# Minibinder replacements at the surface of UPF0102 protein BH708_18805

A glutamate flanked in sequence by a leucine and a histidine puts a negative charge in the middle of this binding site on UPF0102 protein BH708_18805, from Actinomycetota. A 94-residue minibinder pairs its second strand with the strand bearing that glutamate and lays its third helix across the neighboring strands and loops.

Target sequence: MTTAELGRAGEDLAAEHLVACGWQIIERNLQLSQGELDIVALAHTTLVFVEVKTRRTFVTGVPQAAVTTAKLRRLRRLAGEYLMERSTPHRDVRVDVIGVHAHLDGTFSLEHLEAV

Starting binder sequence: QKAMLTYKVGNVTFFFYPPDDGSTEEEDERYRKRLKRLIKIAEEYFEEYKDASPEEKEAVVEKVKKRFPDSISSLERVLTTIGFLDREYKRQQQ

This is the structural model for those sequences.
């Protein structure tokens, strides 16, 4: 599986996970002026901007955090741009991160960090 | 695809997905039990890991590697789970 194929599979799994949680997917891969939002979803009345990162796992050490402070800042700016340009009804806004881990045995696990 | 195991710590939820290869209910149950054991082992190592110095953290990783000399998949699961736990732990301290 290529890196691009892995990224698509991971994002698809993340979207399926969110739908299984009862969330409504509003946007996927939304291109904005400052960059791209991976998933915009509505969890009841909370509008959630979800960053998805897919990676292969390693056996050399403990995996480190996938999202840096700089990346979080960029995500919040993109969320702000969305809110200025779209009218999706909501009461609250949140940023979440989903890490999708492709294991050596061909299975996946998903880590969902709420309210980063 | 349906998660075979859900594990929640604070604001982080972990979902584990089985191989999509036509496994039997008995095979799925054995896999689930193995995952639960590996998660418990990871939690035990994480207690030693979470407040350790960088050098002590490396020593914990070496202990885990020695614990699973013949199962690269078990090693991977334990180390990955320690990573999940560490990320949530650090987030809670902020």
């Amino acid at each position: 599986m290529t890196t691009a194929e892995l990224g698509r599979a991971g994002e698809d799994l993340a979207a399926e996970h969110l739908v299984a949680c009862g969330w409504q997917i509003i946007e996927r891969n939304l291109q904005l002026s400052q960059g791209e939002l991976d998933i915009v979803a509505l969890a009841h009345t909370t509008l959630v901007f979800v960053e998805v990162k897919t990676r292969r796992t390693f056996v050399t050490g403990v995996p480190q955090a996938a999202v840096t402070t700089a990346k979080l800042r960029r995500l919040r700016r993109l969320a702000g741009e969305y809110l200025m340009e779209r009218s999706t009804p909501h009461r609250d806004v949140r940023v979440d991160v989903i890490g999708v881990h492709a294991h050596l045995d061909g299975t996946f696990s998903l880590e969902h960090l709420e309210a980063v | 695809q349906k998660a075979m195991l859900t594990y929640k710590v604070g604001n982080v939820t972990f979902f584990f997905y089985p191989p999509d290869d036509g496994s039997t209910e008995e095979e799925d149950e054995r896999y689930r039990k193995r995952l639960k054991r590996l998660i418990k082992i990871a939690e035990e190592y994480f207690e030693e890991y979470k407040d350790a110095s960088p050098e002590e953290k490396e020593a914990v990783v070496e202990k885990v590697k020695k614990r699973f000399p013949d199962s690269i998949s078990s090693l991977e699961r334990v180390l990955t789970t320690i990573g999940f736990l560490d990320r949530e732990y650090k987030r809670q301290q902020q």

All structures and outcomes here are computed, and none has been measured in a lab. Each mutant is built on and compared with the baseline, meaning the best design so far.

## Lys65Tyr

Lys65, in the binder's second helix, rests against target Thr60 and hydrogen-bonds to its backbone. Tyrosine in its place is disfavored by the calculation, so the starting design remains the baseline. The mutant cannot be placed reliably on the target. A rigid ring may be unable to reach the loop backbone as the flexible lysine does.

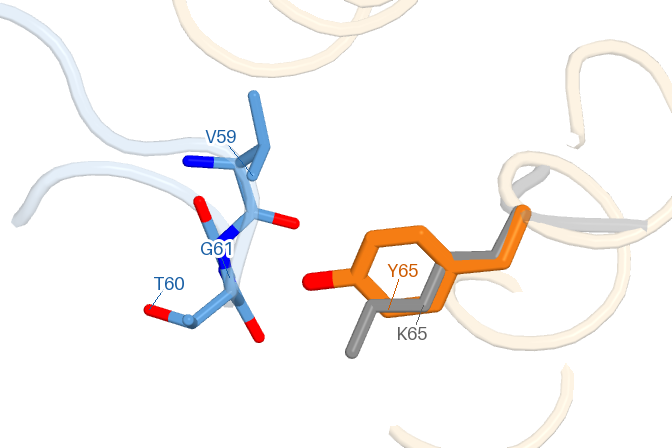
Lys65Tyr laid onto the baseline pose near target Val59, Thr60 and Gly61, with the old side chain gray, the new one orange and target residues blue. Throughout, dashed lines are the polar contacts of just the one model drawn; the text follows the consensus of the predictions, so the two can differ.

## Glu76Leu

In the binder's third helix, Glu76 hydrogen-bonds to target Thr57, His103 and the backbone of Leu104, and also touches Val59. Replacing it with leucine is expected to reduce affinity, and the baseline stands. No dependable binding arrangement emerges. Leucine is similar in size but has no polar tip, so the lost hydrogen bonds are the likely cost.

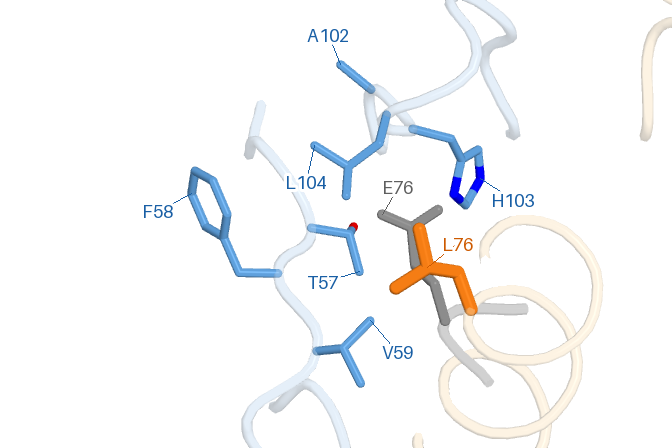
Glu76Leu among target Thr57, Val59, His103 and Leu104.

## Glu76Arg

This mutant puts arginine in place of the same glutamate, which bridges target Thr57 and His103. The calculation disfavors it, and Glu76 stays. The binder's position on the target is again uncertain. Arginine is polar, but it is longer and donates hydrogen bonds where glutamate accepts them, which probably mismatches these partners.

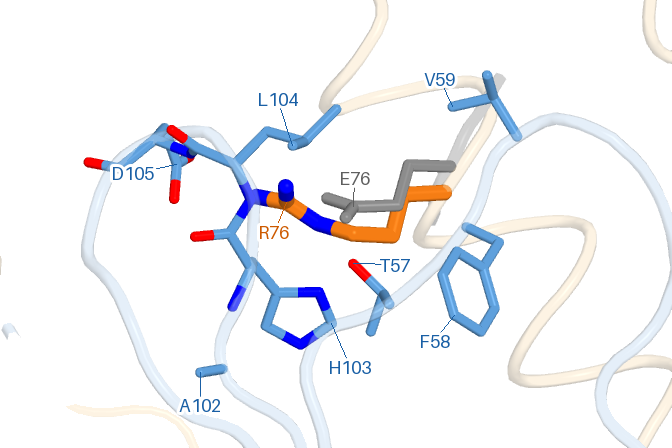
Glu76Arg laid onto the baseline pose beside target Thr57, His103, Leu104 and Asp105.

## Val12Thr

Val12, on the binder's pairing strand, lies against target Glu111 and Leu113. Its replacement by threonine is favored by the calculation and enters the baseline. Threonine touches the same residues, so the contacts alone do not explain the gain. It keeps valine's branched shape while exchanging a methyl for a hydroxyl, which may sit more comfortably beside the charged glutamate.

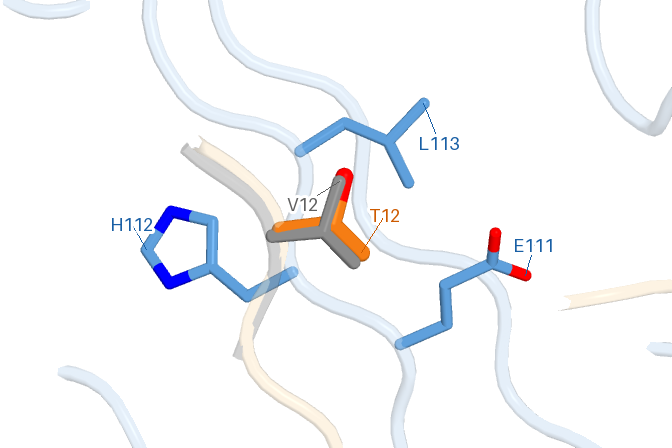
Val12Thr opposite target Glu111, His112 and Leu113.

## Phe14Leu

Further along that binder strand, leucine replaces Phe14, whose ring leans on target Glu111. The change is expected to enhance affinity and is carried forward.

Leucine still meets Glu111. Elsewhere, binder Thr80 now touches target His103 and binder Arg87 hydrogen-bonds to the backbone of target Pro63, while binder Phe84 leaves target His101. The smaller side chain may let the third helix settle differently.

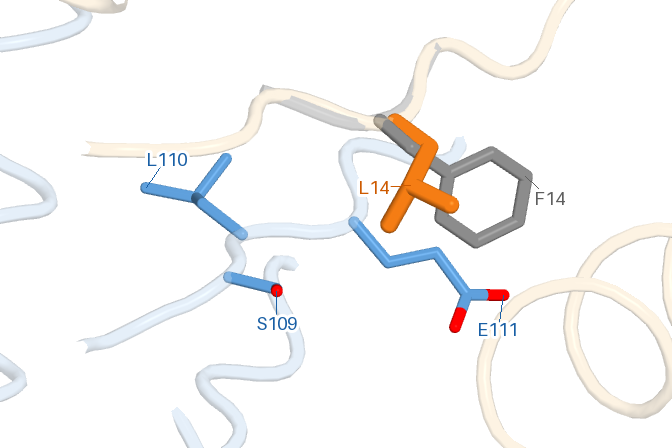
Phe14Leu beside target Ser109, Leu110 and Glu111.

## Phe15Val

Binder Phe15 contacts target His17 and Leu110, and its backbone pairs with that of Leu110. The calculation strongly favors valine here, making this mutant the baseline.

Val15 keeps both the packing and the backbone bond with Leu110 but no longer reaches His17, and binder Arg91 gains contact with target Leu113. Valine is well suited to strands, and removing a large ring near the target's helix may relieve crowding.

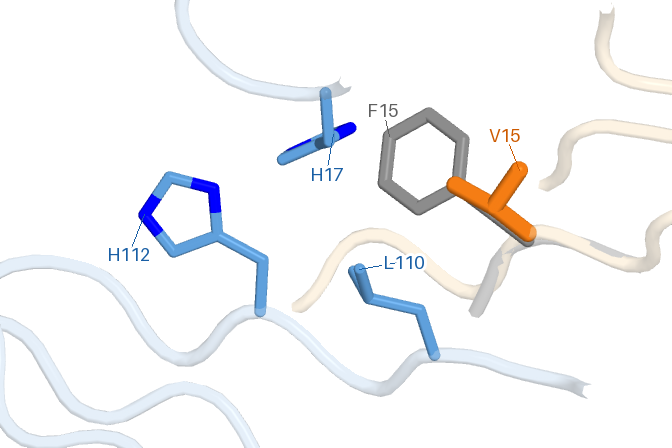
Phe15Val with target His17, Leu110 and His112.

## Thr12Ile

In the current baseline, binder Thr12 rests on target Leu113. Isoleucine at this position is expected to reduce affinity greatly, so threonine is retained. Ile12 touches target Glu111 as well as Leu113, while binder Arg91 loses its contact with Leu113. Extra nonpolar bulk beside a carboxylate is a plausible cause.

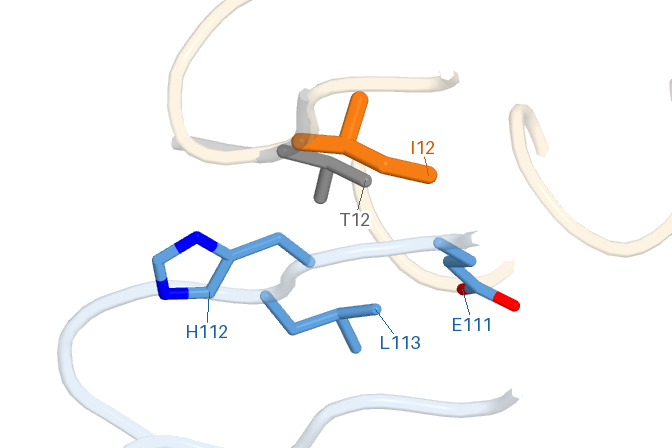
Thr12Ile next to target Glu111, His112 and Leu113.

## Arg87Asp

From the third helix, binder Arg87 forms a salt bridge with target Glu111, touches Ala65 and hydrogen-bonds to the backbone of Pro63. The aspartate mutant is heavily disfavored by the calculation and is set aside.

Asp87 has no lasting contact with the target, and binder Tyr31, Tyr49 and Leu79 lose their links to target Asp105, Val62 and Gly61, respectively. A negative charge facing Glu111 probably causes repulsion that loosens the wider interface.

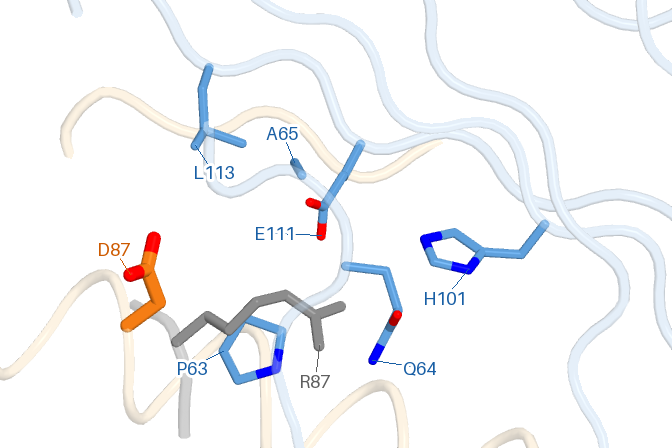
Arg87Asp near target Pro63, Ala65 and Glu111.

## Glu76His

Histidine replaces binder Glu76, which now lies against target Val59, His103 and Leu104 and hydrogen-bonds to His103. A large reduction in affinity is expected, leaving the baseline unchanged.

His76 touches target Phe58 instead. Binder Ile72 and Leu75 come away from target Val59, and Ile72 also from Leu104. The ring seems unable to reproduce glutamate's reach and hydrogen bonding, unsettling this end of the helix.

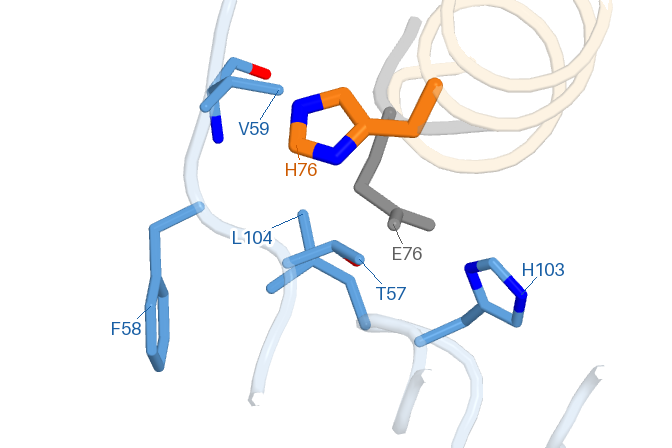
Glu76His among target Phe58, Val59, His103 and Leu104.

## Val15Tyr

Binder Val15 meets target Leu110 through both side chain and backbone. Tyrosine here is strongly disfavored by the calculation, and valine stays.

Tyr15 keeps those interactions and reaches target His17, as phenylalanine does. Binder Phe16 loses target Ser109, binder Tyr31 loses its hydrogen bonds, and binder Glu76 comes close to the like-charged target Asp105. New contacts with target Thr60 and His101 do not compensate. Both aromatics fare much worse than valine, which suggests that a ring here disturbs the fit.

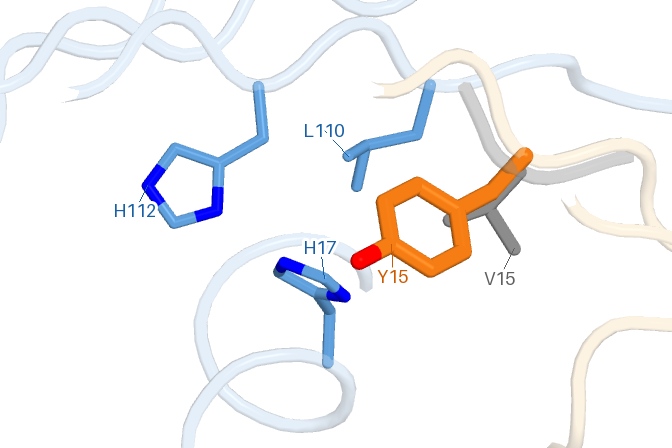
Val15Tyr with target His17, Leu110 and His112.

## Arg87Tyr

Tyrosine takes the place of binder Arg87, the partner of target Pro63, Ala65 and Glu111. This replacement is expected to reduce affinity and is not kept.

Tyr87 lies on target Leu113 and the binder shifts, separating its Ile72 and Leu75 from target Val59 and its Glu76 from target Leu104. Making room for the stiff ring may lever away the other end of the helix.

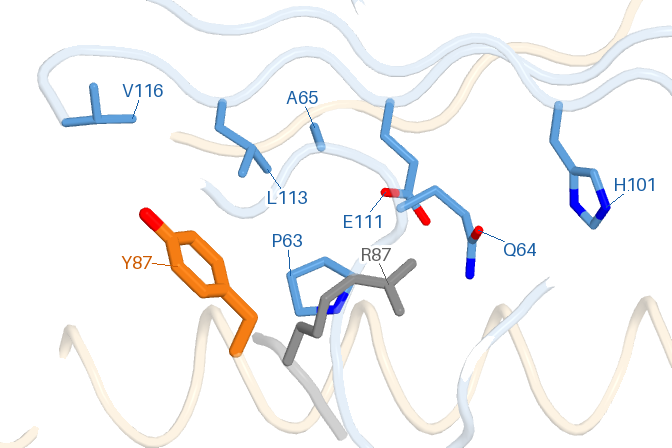
Arg87Tyr near target Pro63, Ala65, Glu111 and Leu113.

## Arg91Asp

Near the end of the third helix, binder Arg91 touches target Leu113. With aspartate there, predicted affinity is about the same, and the baseline keeps arginine.

Asp91 makes no consistent contact, but binder Arg87 takes up Leu113. Among other rearrangements, binder Ser73 hydrogen-bonds to target Asp105 as binder Tyr31 releases target Asp105 and Thr107. Position 91 may be peripheral enough for these changes to balance.

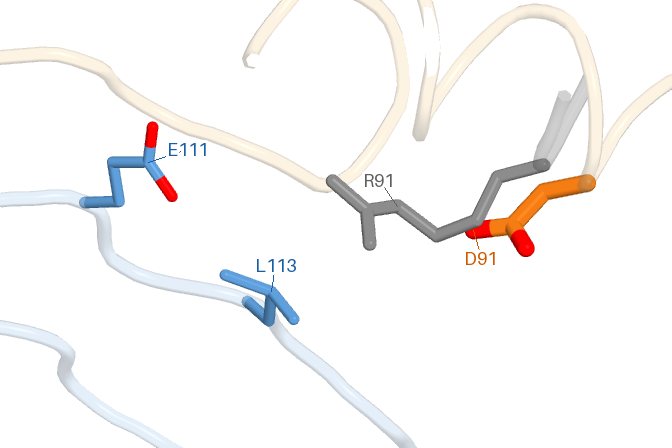
Arg91Asp beside target Glu111 and Leu113.

## Tyr31Gln

Tyr31, in the binder's first helix, hydrogen-bonds to target Asp105 and Thr107 and rests against the latter. Exchanging it for glutamine is expected to reduce affinity sharply, so the baseline holds.

Gln31 only grazes those residues, and the binder moves, losing contacts with target Val59 and Val62. Since Arg91Asp sheds the Tyr31 hydrogen bonds at no apparent cost, the ring's bulk may matter more than its hydroxyl.

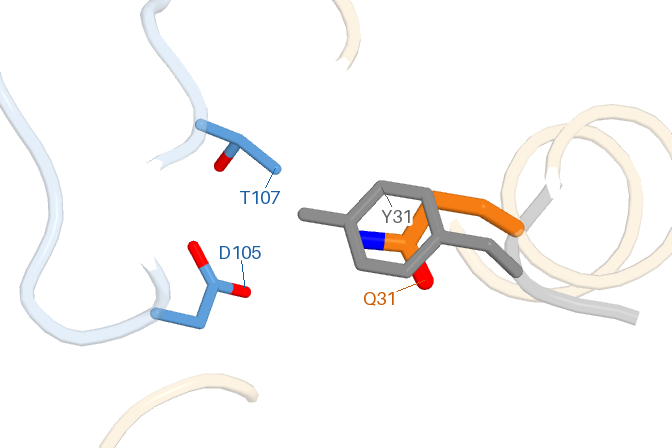
Tyr31Gln facing target Asp105 and Thr107.

## Thr12Tyr

This mutant carries tyrosine in place of binder Thr12, the neighbor of target Leu113. The calculation disfavors it by a wide margin, and Thr12 remains. The complex is too uncertain for its contacts to be read. Taken with the isoleucine result, this suggests there is little room beside target Glu111 and Leu113.

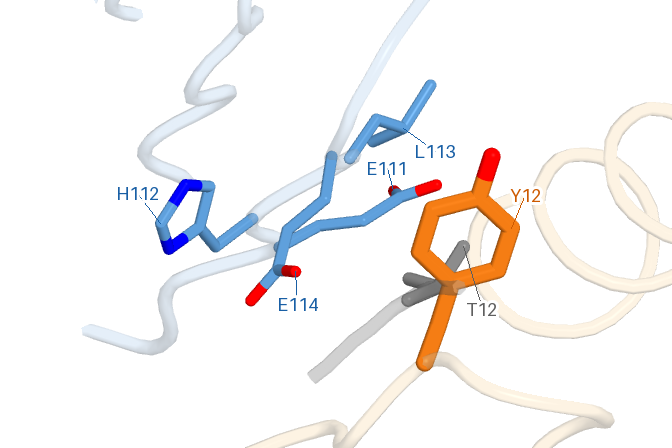
Thr12Tyr laid onto the baseline pose along target Glu111, His112, Leu113 and Glu114.

## Ile82Ser

Binder Ile82, in the third helix, makes a hydrophobic contact with target Val62. Serine is strongly disfavored by the calculation and is not adopted.

Ser82 finds no stable partner and the binder shifts, with its Tyr49 leaving target Val62, its Thr12 leaving target Leu113 and its Tyr31 releasing target Asp105. Binder Asn11 gains a hydrogen bond to the backbone of target Glu114. A small polar residue probably cannot cover Val62 and hold the helix against that loop.

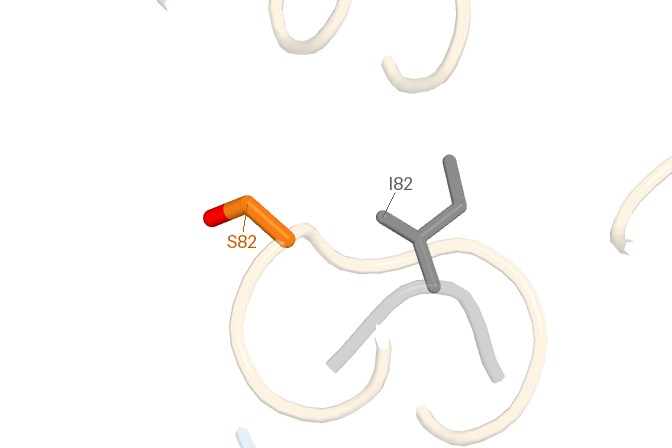
Ile82Ser, with the baseline binder laid onto the mutant's pose.

## Arg87Thr

Threonine replaces binder Arg87, with its salt bridge to target Glu111 and its contacts at Pro63 and Ala65. The replacement is expected to enhance affinity and joins the baseline.

Thr87 nestles against target Leu113. Binder Lys8 gains a salt bridge with target Glu114, and binder Lys65 again touches and hydrogen-bonds to target Thr60. Meanwhile binder Leu14 leaves target Glu111, and binder Tyr31 loses its hydrogen bonds. The arginine's salt bridge thus appears dispensable, perhaps because threonine reaches Leu113 without aspartate's charge or tyrosine's bulk.

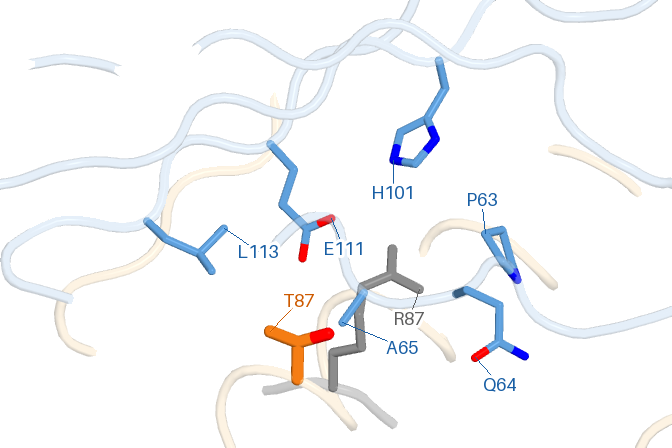
Arg87Thr near target Pro63, Ala65, Glu111 and Leu113.

## Val12Thr, Phe14Leu, Phe15Val and Arg87Thr together

The best design overall carries these four replacements. The calculation favors it strongly over the start, and its interface is predicted with confidence.

Final binder sequence: QKAMLTYKVGNTTLVFYPPDDGSTEEEDERYRKRLKRLIKIAEEYFEEYKDASPEEKEAVVEKVKKRFPDSISSLERVLTTIGFLDTEYKRQQQ

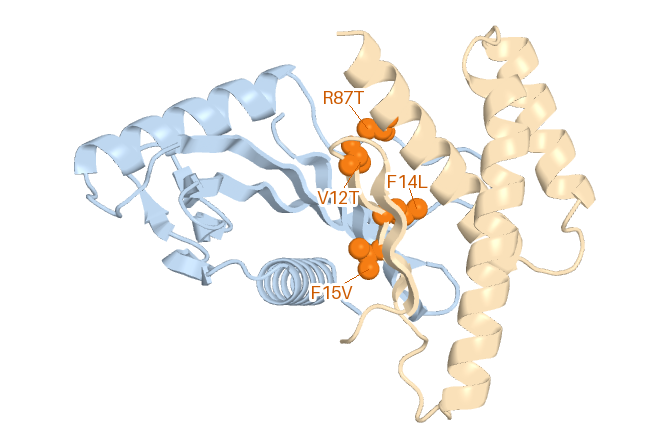
The whole complex, with the target pale blue, the binder pale orange and the side chains of Val12Thr, Phe14Leu, Phe15Val and Arg87Thr as orange spheres.

## What this target wants from a binder

The predictions favor a binder strand whose residues 11, 13, 15 and 17 pair through the backbone with target Glu114, His112, Leu110 and Phe108. Modest side chains do best along its middle: threonine at 12, leucine at 14 and valine at 15. Aromatics at these positions are disfavored, as is isoleucine at 12.

On the binder's third helix, the predictions favor glutamate at 76 for hydrogen bonding around target Thr57, His103 and Leu104, hydrophobic isoleucine at 82 against target Val62, and small, neutral threonine at 87 against target Leu113. Binder Tyr31 and Lys65 each outperform the one alternative tried, while position 91 tolerates a charge reversal. The changes to avoid on this helix, according to the calculation, are leucine, arginine or histidine at 76, serine at 82, and a negative charge or large ring at 87.